Student: What is the target?

Tutor: It is glutaredoxin 2 from Thermovibrio, possibly just one domain of it. The site combines helical surfaces, a hydrophobic loop and an arginine-rich strand.

Student: The target sequence is: MRLLFFSSARCSVCEPLKEKVKAAAEEFGVEFKELPLEQFPQEAAQRLIFSAPTVVAEEEGRELRRWSGVFSVESVREFLRRYKS

The starting antibody Fv is: VH: DVQLQESGPSLVKPSQTLSLTCSVTGDSKYSGSLSWIRKFPGNRLEYMGYVFFGIGTGYNPSLKSRISITRDTSKNQYYLDLNSVTTEDTATYYCANLDGDYWGQGTLVTVSA VL: DIVLTQSPATLSVTPGNSVSLSCRASQSIYMNLHWYQQKSHESPRLLIKFEDELESGIPSRFSGSGSGTDFTLSINSVETEDFGMYFCQQSFEKPRTFGGGTKLEIK

The two are predicted to dock like this:
Amino acid sequence: MRLLFFSSARCSVCEPLKEKVKAAAEEFGVEFKELPLEQFPQEAAQRLIFSAPTVVAEEEGRELRRWSGVFSVESVREFLRRYKS
Amino acid sequence: DVQLQESGPSLVKPSQTLSLTCSVTGDSKYSGSLSWIRKFPGNRLEYMGYVFFGIGTGYNPSLKSRISITRDTSKNQYYLDLNSVTTEDTATYYCANLDGDYWGQGTLVTVSA
Amino acid sequence: DIVLTQSPATLSVTPGNSVSLSCRASQSIYMNLHWYQQKSHESPRLLIKFEDELESGIPSRFSGSGSGTDFTLSINSVETEDFGMYFCQQSFEKPRTFGGGTKLEIK
């Protein structure tokens, strides 16, 4: 399982949110990748991602869910408790 | 702040092309993508397809070569064309954003001789 | 195509009582299940996204749960404005598909 964090240079909340989501991924032993939209437009398009922040949880190329816009890191932790542990 | 509105004919004859327009107003930053959904008599919903900004389209295989979804960037309008219609295409047609949190009001299209 | 089977087709309830609506997917879709409400002469309204995330502006009496293939929409203390059609929709695999709907009506 891995978490993909789609960010943008224009997203003021992305840096602090990224650090919190990364810490949650590390807590559960889950791989974390940041994908800035400006540098990875094809990856974003393949997943129909048009805004930041967006977090995608993947396993073996399959999307388990996503979070976009306004969301809590605790929602990400609850997901990880259910599917990783 | 985003508003979607469908427009087009309410009556189409069999074998003709059904053509609808979705006009988008509000924050155009988020209007690069659009879906079309229809609701048949009897309350069955069908996801017809979408256009995604800069990438292309995705169509329901049940509609195959009959459907075309296009965008006019200068007018912030999206178009649905459905060729060779039959009475089974009678439905209320909606446009919606890809996340499904903004929908047009819907337009009833009746296919009848 | 992923088939979503909703049950029951019609559910009669007295206002103030609680109900649960079922949606079953033909294969695992993980949390990629969304719930819509549609009242007469209105557009569909997103209630719940990704199994259990309440959409902004939706009353907290609505909640969702699931197991990857079996999903439930719960309404605690049904109000008169809640009567109408309820649809589940999956976004796991293209084409996106809807369930056949459950009609919630006054008993």

How should I read the trials?

Tutor: All structures and changes in binding are predictions, not measurements. Each trial is compared with the parent, the best design so far. Numbering runs sequentially along each chain.

Student: What does heavy-chain p.Phe52Gly do?

Tutor: This CDR-H2 phenylalanine packs against target Ala45, Leu48, Ile49 and Phe50. The modelled interface deteriorates sharply, and no reliable pose emerges. Glycine probably leaves that hydrophobic patch uncovered.

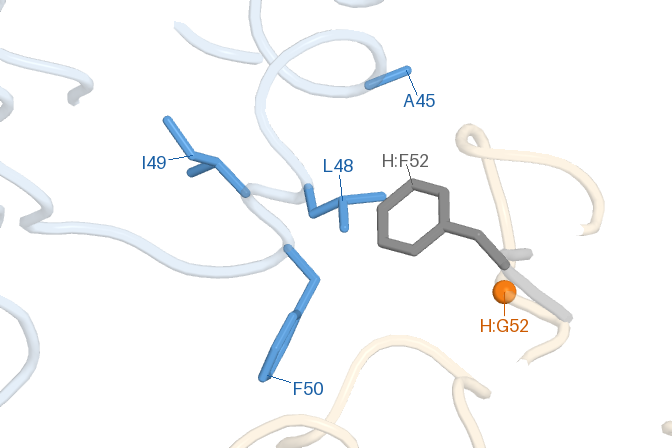
Heavy-chain p.Phe52Gly is overlaid on the parent's pose near target Ala45, Leu48, Ile49 and Phe50, with the old side chain gray, the new orange and the target blue. Only one of the repeated predictions is pictured each time, with dashes for its possible hydrogen bonds; some don't hold up in repeat predictions, and the text doesn't count them.

Student: And light-chain p.Asn32His?

Tutor: Asn32, in CDR-L1, hydrogen-bonds to the backbone of target Glu63. The modelled interface deteriorates greatly, leaving the placement uncertain. A bulkier ring may be unable to reproduce the amide's bond.

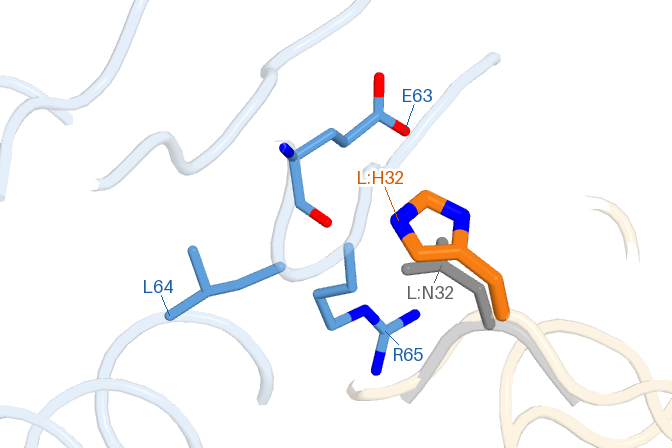
Light-chain p.Asn32His is overlaid on the parent's pose beside target Glu63, Leu64 and Arg65.

Student: What about heavy-chain p.Tyr30His with light-chain p.Tyr30Ala and p.Glu93Asp?

Tutor: Heavy-chain Tyr30 grazes target Phe50, light-chain Tyr30 rests on target Leu64 and Tyr83, and Glu93 brushes target Arg62. Together they make the modelled interface deteriorate severely, with no dependable pose. Losing the light-chain ring is a plausible cause, but it is not tested alone.

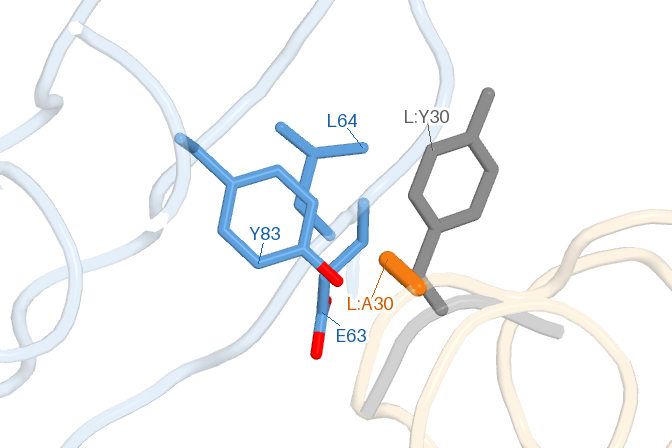
Light-chain p.Tyr30Ala appears with target Glu63, Leu64 and Tyr83.

Student: How does light-chain p.Glu53Asp fare?

Tutor: Glu53, in CDR-L2, forms a salt bridge with target Arg65. The modelled interface improves, and this becomes the parent. Aspartate keeps the bridge, so the contacts do not explain the gain; perhaps a shorter side chain gives up less flexibility in pairing.

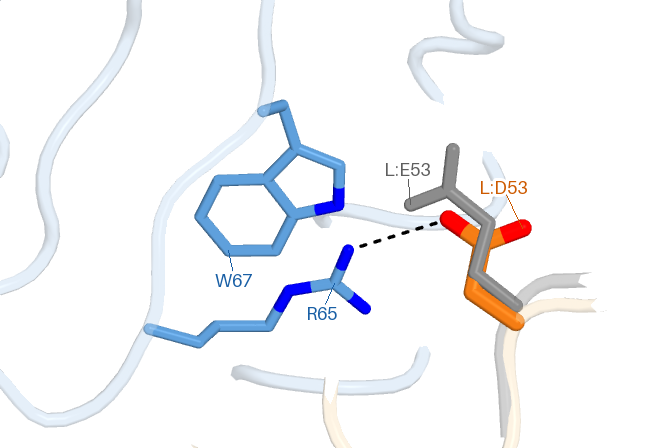
Light-chain p.Glu53Asp is shown with target Arg65 and Trp67.

Student: What happens with light-chain p.Phe92Ile?

Tutor: Phe92, in CDR-L3, lies against target Arg62. The modelled interface deteriorates steeply, and the pose becomes unreliable. A flat aromatic face can stack on arginine, which branched isoleucine probably cannot imitate.

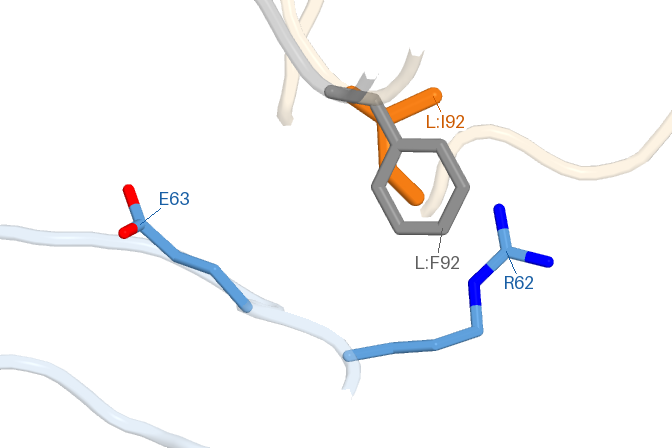
Light-chain p.Phe92Ile sits near target Arg62 and Glu63.

Student: Suppose heavy-chain p.Tyr50Trp accompanies light-chain p.Met31Ile and p.Phe92Tyr?

Tutor: Tyr50 contacts target Leu48, and Phe92 target Arg62. Met31 makes a backbone-to-backbone hydrogen bond with target Leu64 and nestles against Arg65, Phe79 and Tyr83. The modelled interface deteriorates heavily, without a trustworthy pose. Isoleucine may fit worse than flexible methionine, though any of the replacements could be responsible.

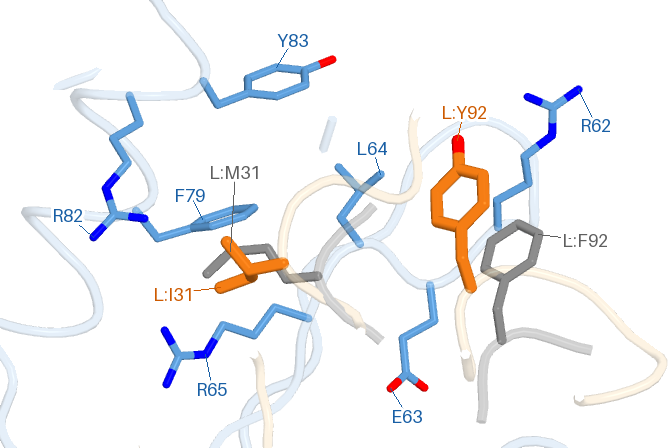
Light-chain p.Met31Ile and p.Phe92Tyr are drawn with target residues including Arg62, Leu64, Phe79 and Tyr83.

Student: And heavy-chain p.Phe52Tyr with light-chain p.Met31Leu and p.Phe50Leu?

Tutor: In this parent, Phe52 covers target Ala45, Ile49 and Phe50. Met31 holds the contacts just described, and light-chain Phe50 leans on target Arg65 and Arg66. The modelled interface deteriorates drastically, and no placement is convincing. An added hydroxyl, a new branch or a lost ring could each disturb close packing.

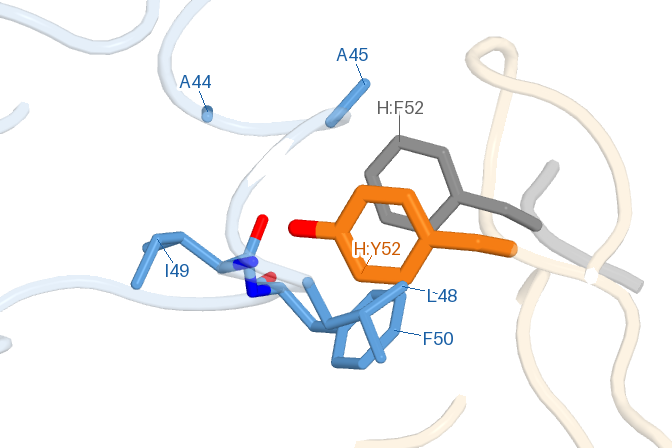
Heavy-chain p.Phe52Tyr is superimposed on the parent's pose near target Ala45, Leu48, Ile49 and Phe50.

Student: What does light-chain p.Phe50Val do alone?

Tutor: It removes the CDR-L2 ring lying against target Arg65 and Arg66. The modelled interface deteriorates greatly, with no settled pose. These arginines seem to need a broad aromatic surface, which neither valine nor the earlier leucine offers.

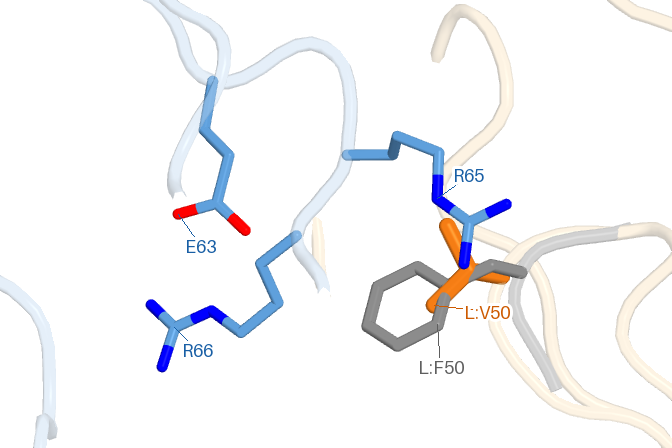
Light-chain p.Phe50Val is placed on the parent's pose beside target Glu63, Arg65 and Arg66.

Student: How about light-chain p.Tyr30Phe and p.Asn32Arg?

Tutor: Here Tyr30 touches target Leu64, while Asn32 bonds to the backbone of target Glu63 and Leu64. A large deterioration of the modelled interface follows, and the pose is uncertain. Arginine may be too long and too positive for this strand, although the missing hydroxyl could also matter.

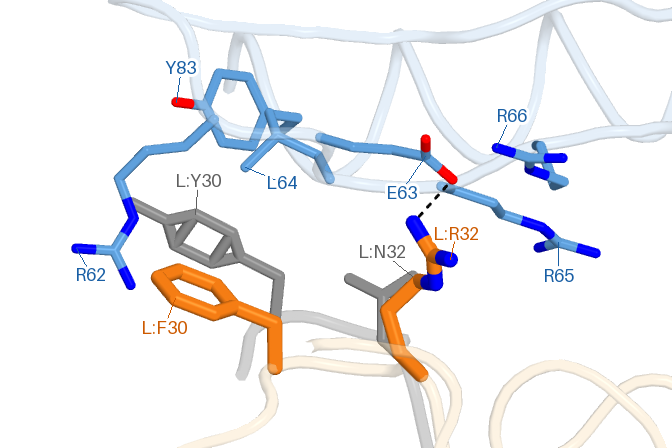
Light-chain p.Tyr30Phe and p.Asn32Arg appear with target Arg62 through Arg66 and Tyr83.

Student: And heavy-chain p.Phe52Glu with light-chain p.Asn32Asp?

Tutor: Phe52 covers the target's hydrophobic loop, and Asn32 bonds to its strand backbone. The modelled interface deteriorates severely, yielding no credible pose. Either replacement might suffice: glutamate puts charge against a nonpolar patch, and aspartate lacks the amide's hydrogen-bond donor.

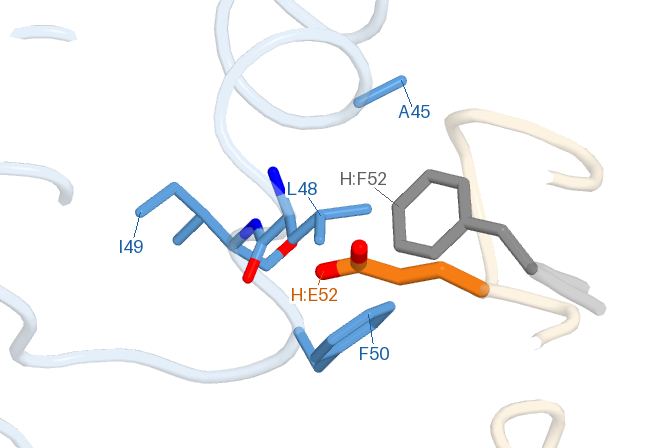
Heavy-chain p.Phe52Glu is overlaid on the parent's pose by target Ala45, Leu48, Ile49 and Phe50.

Student: What comes of heavy-chain p.Ser33Asn and p.Tyr50Trp?

Tutor: Ser33, in CDR-H1, only skims target Phe50, and Tyr50, in CDR-H2, meets target Leu48. The modelled interface deteriorates markedly. Asn33 now packs against Phe50 and Trp50 still reaches Leu48, but light-chain Met31 loses its backbone bond to target Leu64. The added bulk may shift the antibody away from the strand.

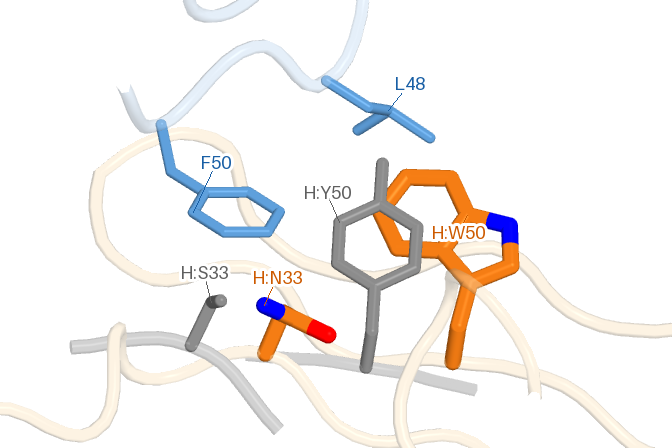
Heavy-chain p.Ser33Asn and p.Tyr50Trp are shown with target Leu48 and Phe50.

Student: What about heavy-chain p.Ser33Pro with light-chain p.Asp53Arg and p.Phe92Val?

Tutor: Ser33 grazes target Phe50, Asp53 pairs with target Arg65, and Phe92 rests on target Arg62. The modelled interface deteriorates sharply, with no reliable placement. Charge repulsion, lost stacking and a proline-constrained backbone are all possible causes.

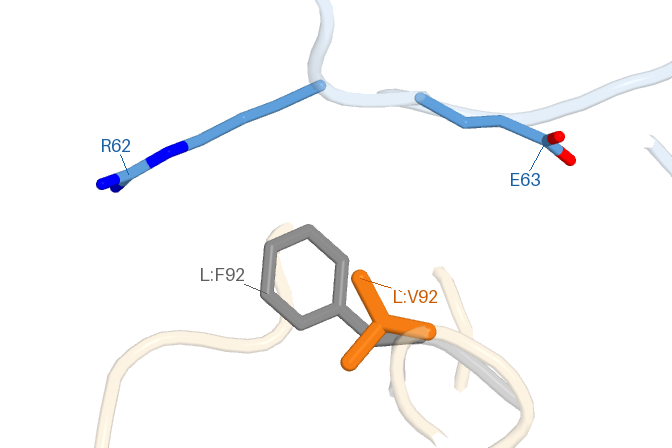
Light-chain p.Phe92Val is superimposed on the parent's pose near target Arg62 and Glu63.

Student: And light-chain p.Phe92Leu by itself?

Tutor: Again the ring against target Arg62 goes. The modelled interface deteriorates, though less than with isoleucine. Leu92 merely brushes target Glu63 and no longer packs on Arg62, suggesting that hydrophobicity alone cannot replace the ring.

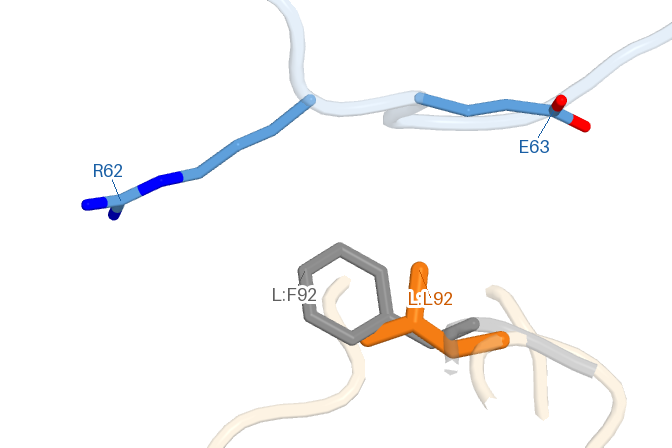
Light-chain p.Phe92Leu is drawn beside target Arg62 and Glu63.

Student: How do heavy-chain p.Ser33Ile and p.Gly56Arg fare?

Tutor: Ser33 has only its faint contact with target Phe50, and Gly56, in CDR-H2, has no consistent partner. With both replaced, the modelled interface improves, giving a new parent. Ile33 packs against target Phe50 and Arg56 against target Gln46, while heavy-chain Ile55 loses contact with target Ala45. Isoleucine plausibly suits the hydrophobic loop, but either replacement could supply the gain.

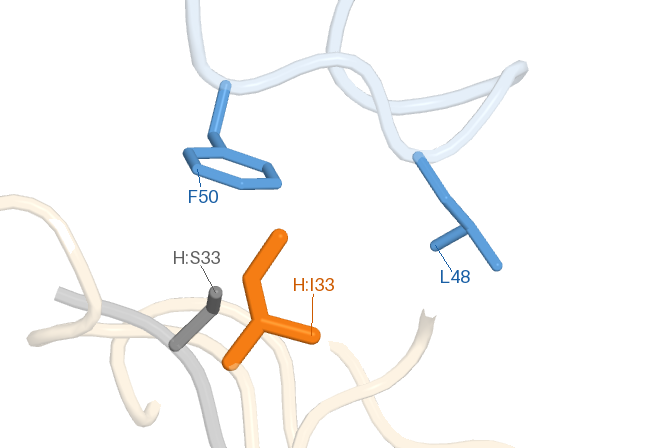
Heavy-chain p.Ser33Ile appears with target Leu48 and Phe50.

Student: What about light-chain p.Asn32Leu, p.Glu51Asp and p.Phe92Tyr?

Tutor: Asn32 bonds to the target's strand backbone, Glu51 forms a salt bridge with target Arg82, and Phe92 contacts target Arg62. The modelled interface deteriorates greatly, and the pose is unresolved. Leucine's side chain cannot hydrogen-bond and aspartate may fall short of Arg82, but their effects cannot be separated from tyrosine's.

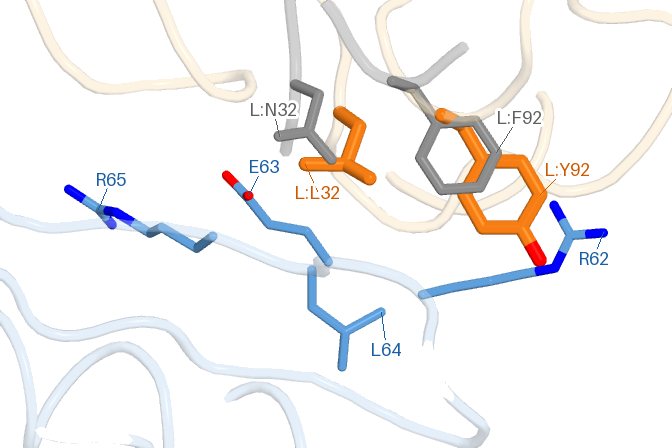
Light-chain p.Asn32Leu and p.Phe92Tyr are shown with target Arg62 through Arg65.

Student: And heavy-chain p.Ser31Leu and p.Asp101Glu with light-chain p.Pro95Ile?

Tutor: These lie in CDR-H1, CDR-H3 and CDR-L3, and none touches the target consistently. The modelled interface improves greatly, and all three are kept. Leu31 just grazes target Phe50, while Glu101 and Ile95 have no stable contact. Elsewhere, heavy-chain Ile33 gains packing on target Leu48, light-chain Tyr30 reaches target Arg62, and light-chain Lys94 hydrogen-bonds to the backbone of target Gln46. The effect looks indirect, perhaps through reshaped loops, and no single replacement can be credited.

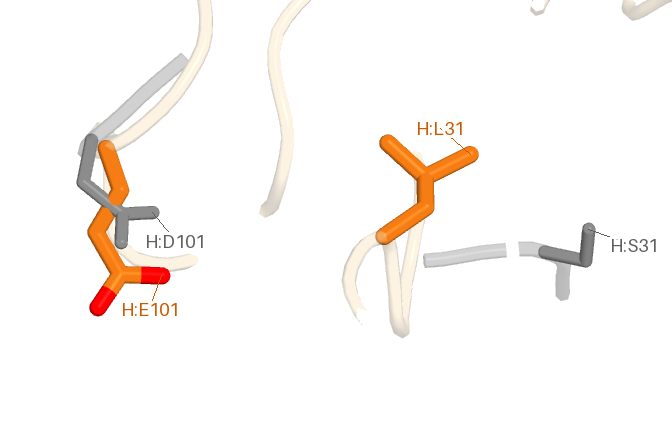
Heavy-chain p.Ser31Leu and p.Asp101Glu are shown with the old binder laid onto the new pose, and no target residue near enough to draw.

Student: Which design is best overall?

Tutor: That one, with a confidently modelled interface far better than the start's. It carries heavy-chain p.Ser31Leu, p.Ser33Ile, p.Gly56Arg and p.Asp101Glu, plus light-chain p.Glu53Asp and p.Pro95Ile.

Its sequence is: VH: DVQLQESGPSLVKPSQTLSLTCSVTGDSKYLGILSWIRKFPGNRLEYMGYVFFGIRTGYNPSLKSRISITRDTSKNQYYLDLNSVTTEDTATYYCANLDGEYWGQGTLVTVSA VL: DIVLTQSPATLSVTPGNSVSLSCRASQSIYMNLHWYQQKSHESPRLLIKFEDDLESGIPSRFSGSGSGTDFTLSINSVETEDFGMYFCQQSFEKIRTFGGGTKLEIK

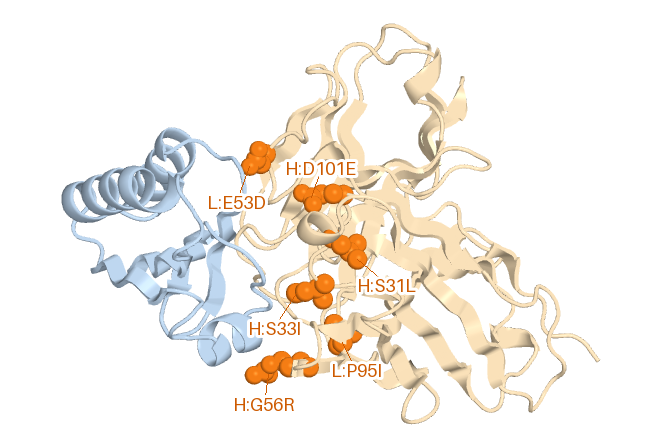
The final complex has the target in pale blue, the binder in pale orange and the replaced side chains as orange spheres.

Student: So what does this target want from a binder?

Tutor: The predictions favor hydrophobic cover for the target's Leu48 to Phe50 loop, from heavy-chain Phe52 supported by Tyr50 and probably Ile33. Along the target's strand, they favor aromatic rings at light-chain 50 and 92 against the arginines, a small amide at light-chain 32 bonding to the backbone, and Met31 keeping its backbone bond and packing beside Tyr30. Light-chain acids pair with target arginines: Glu51 with Arg82, and Asp53, in preference to glutamate, with Arg65.

They disfavor stripping the ring from heavy-chain 52, making light-chain 50 or 92 aliphatic, and disturbing Asn32. Tryptophan at heavy-chain 50 and branching at light-chain 31 also look risky, though they appear only in combinations. The room for predicted gains lies mostly at the interface's edge, with the central contacts left intact.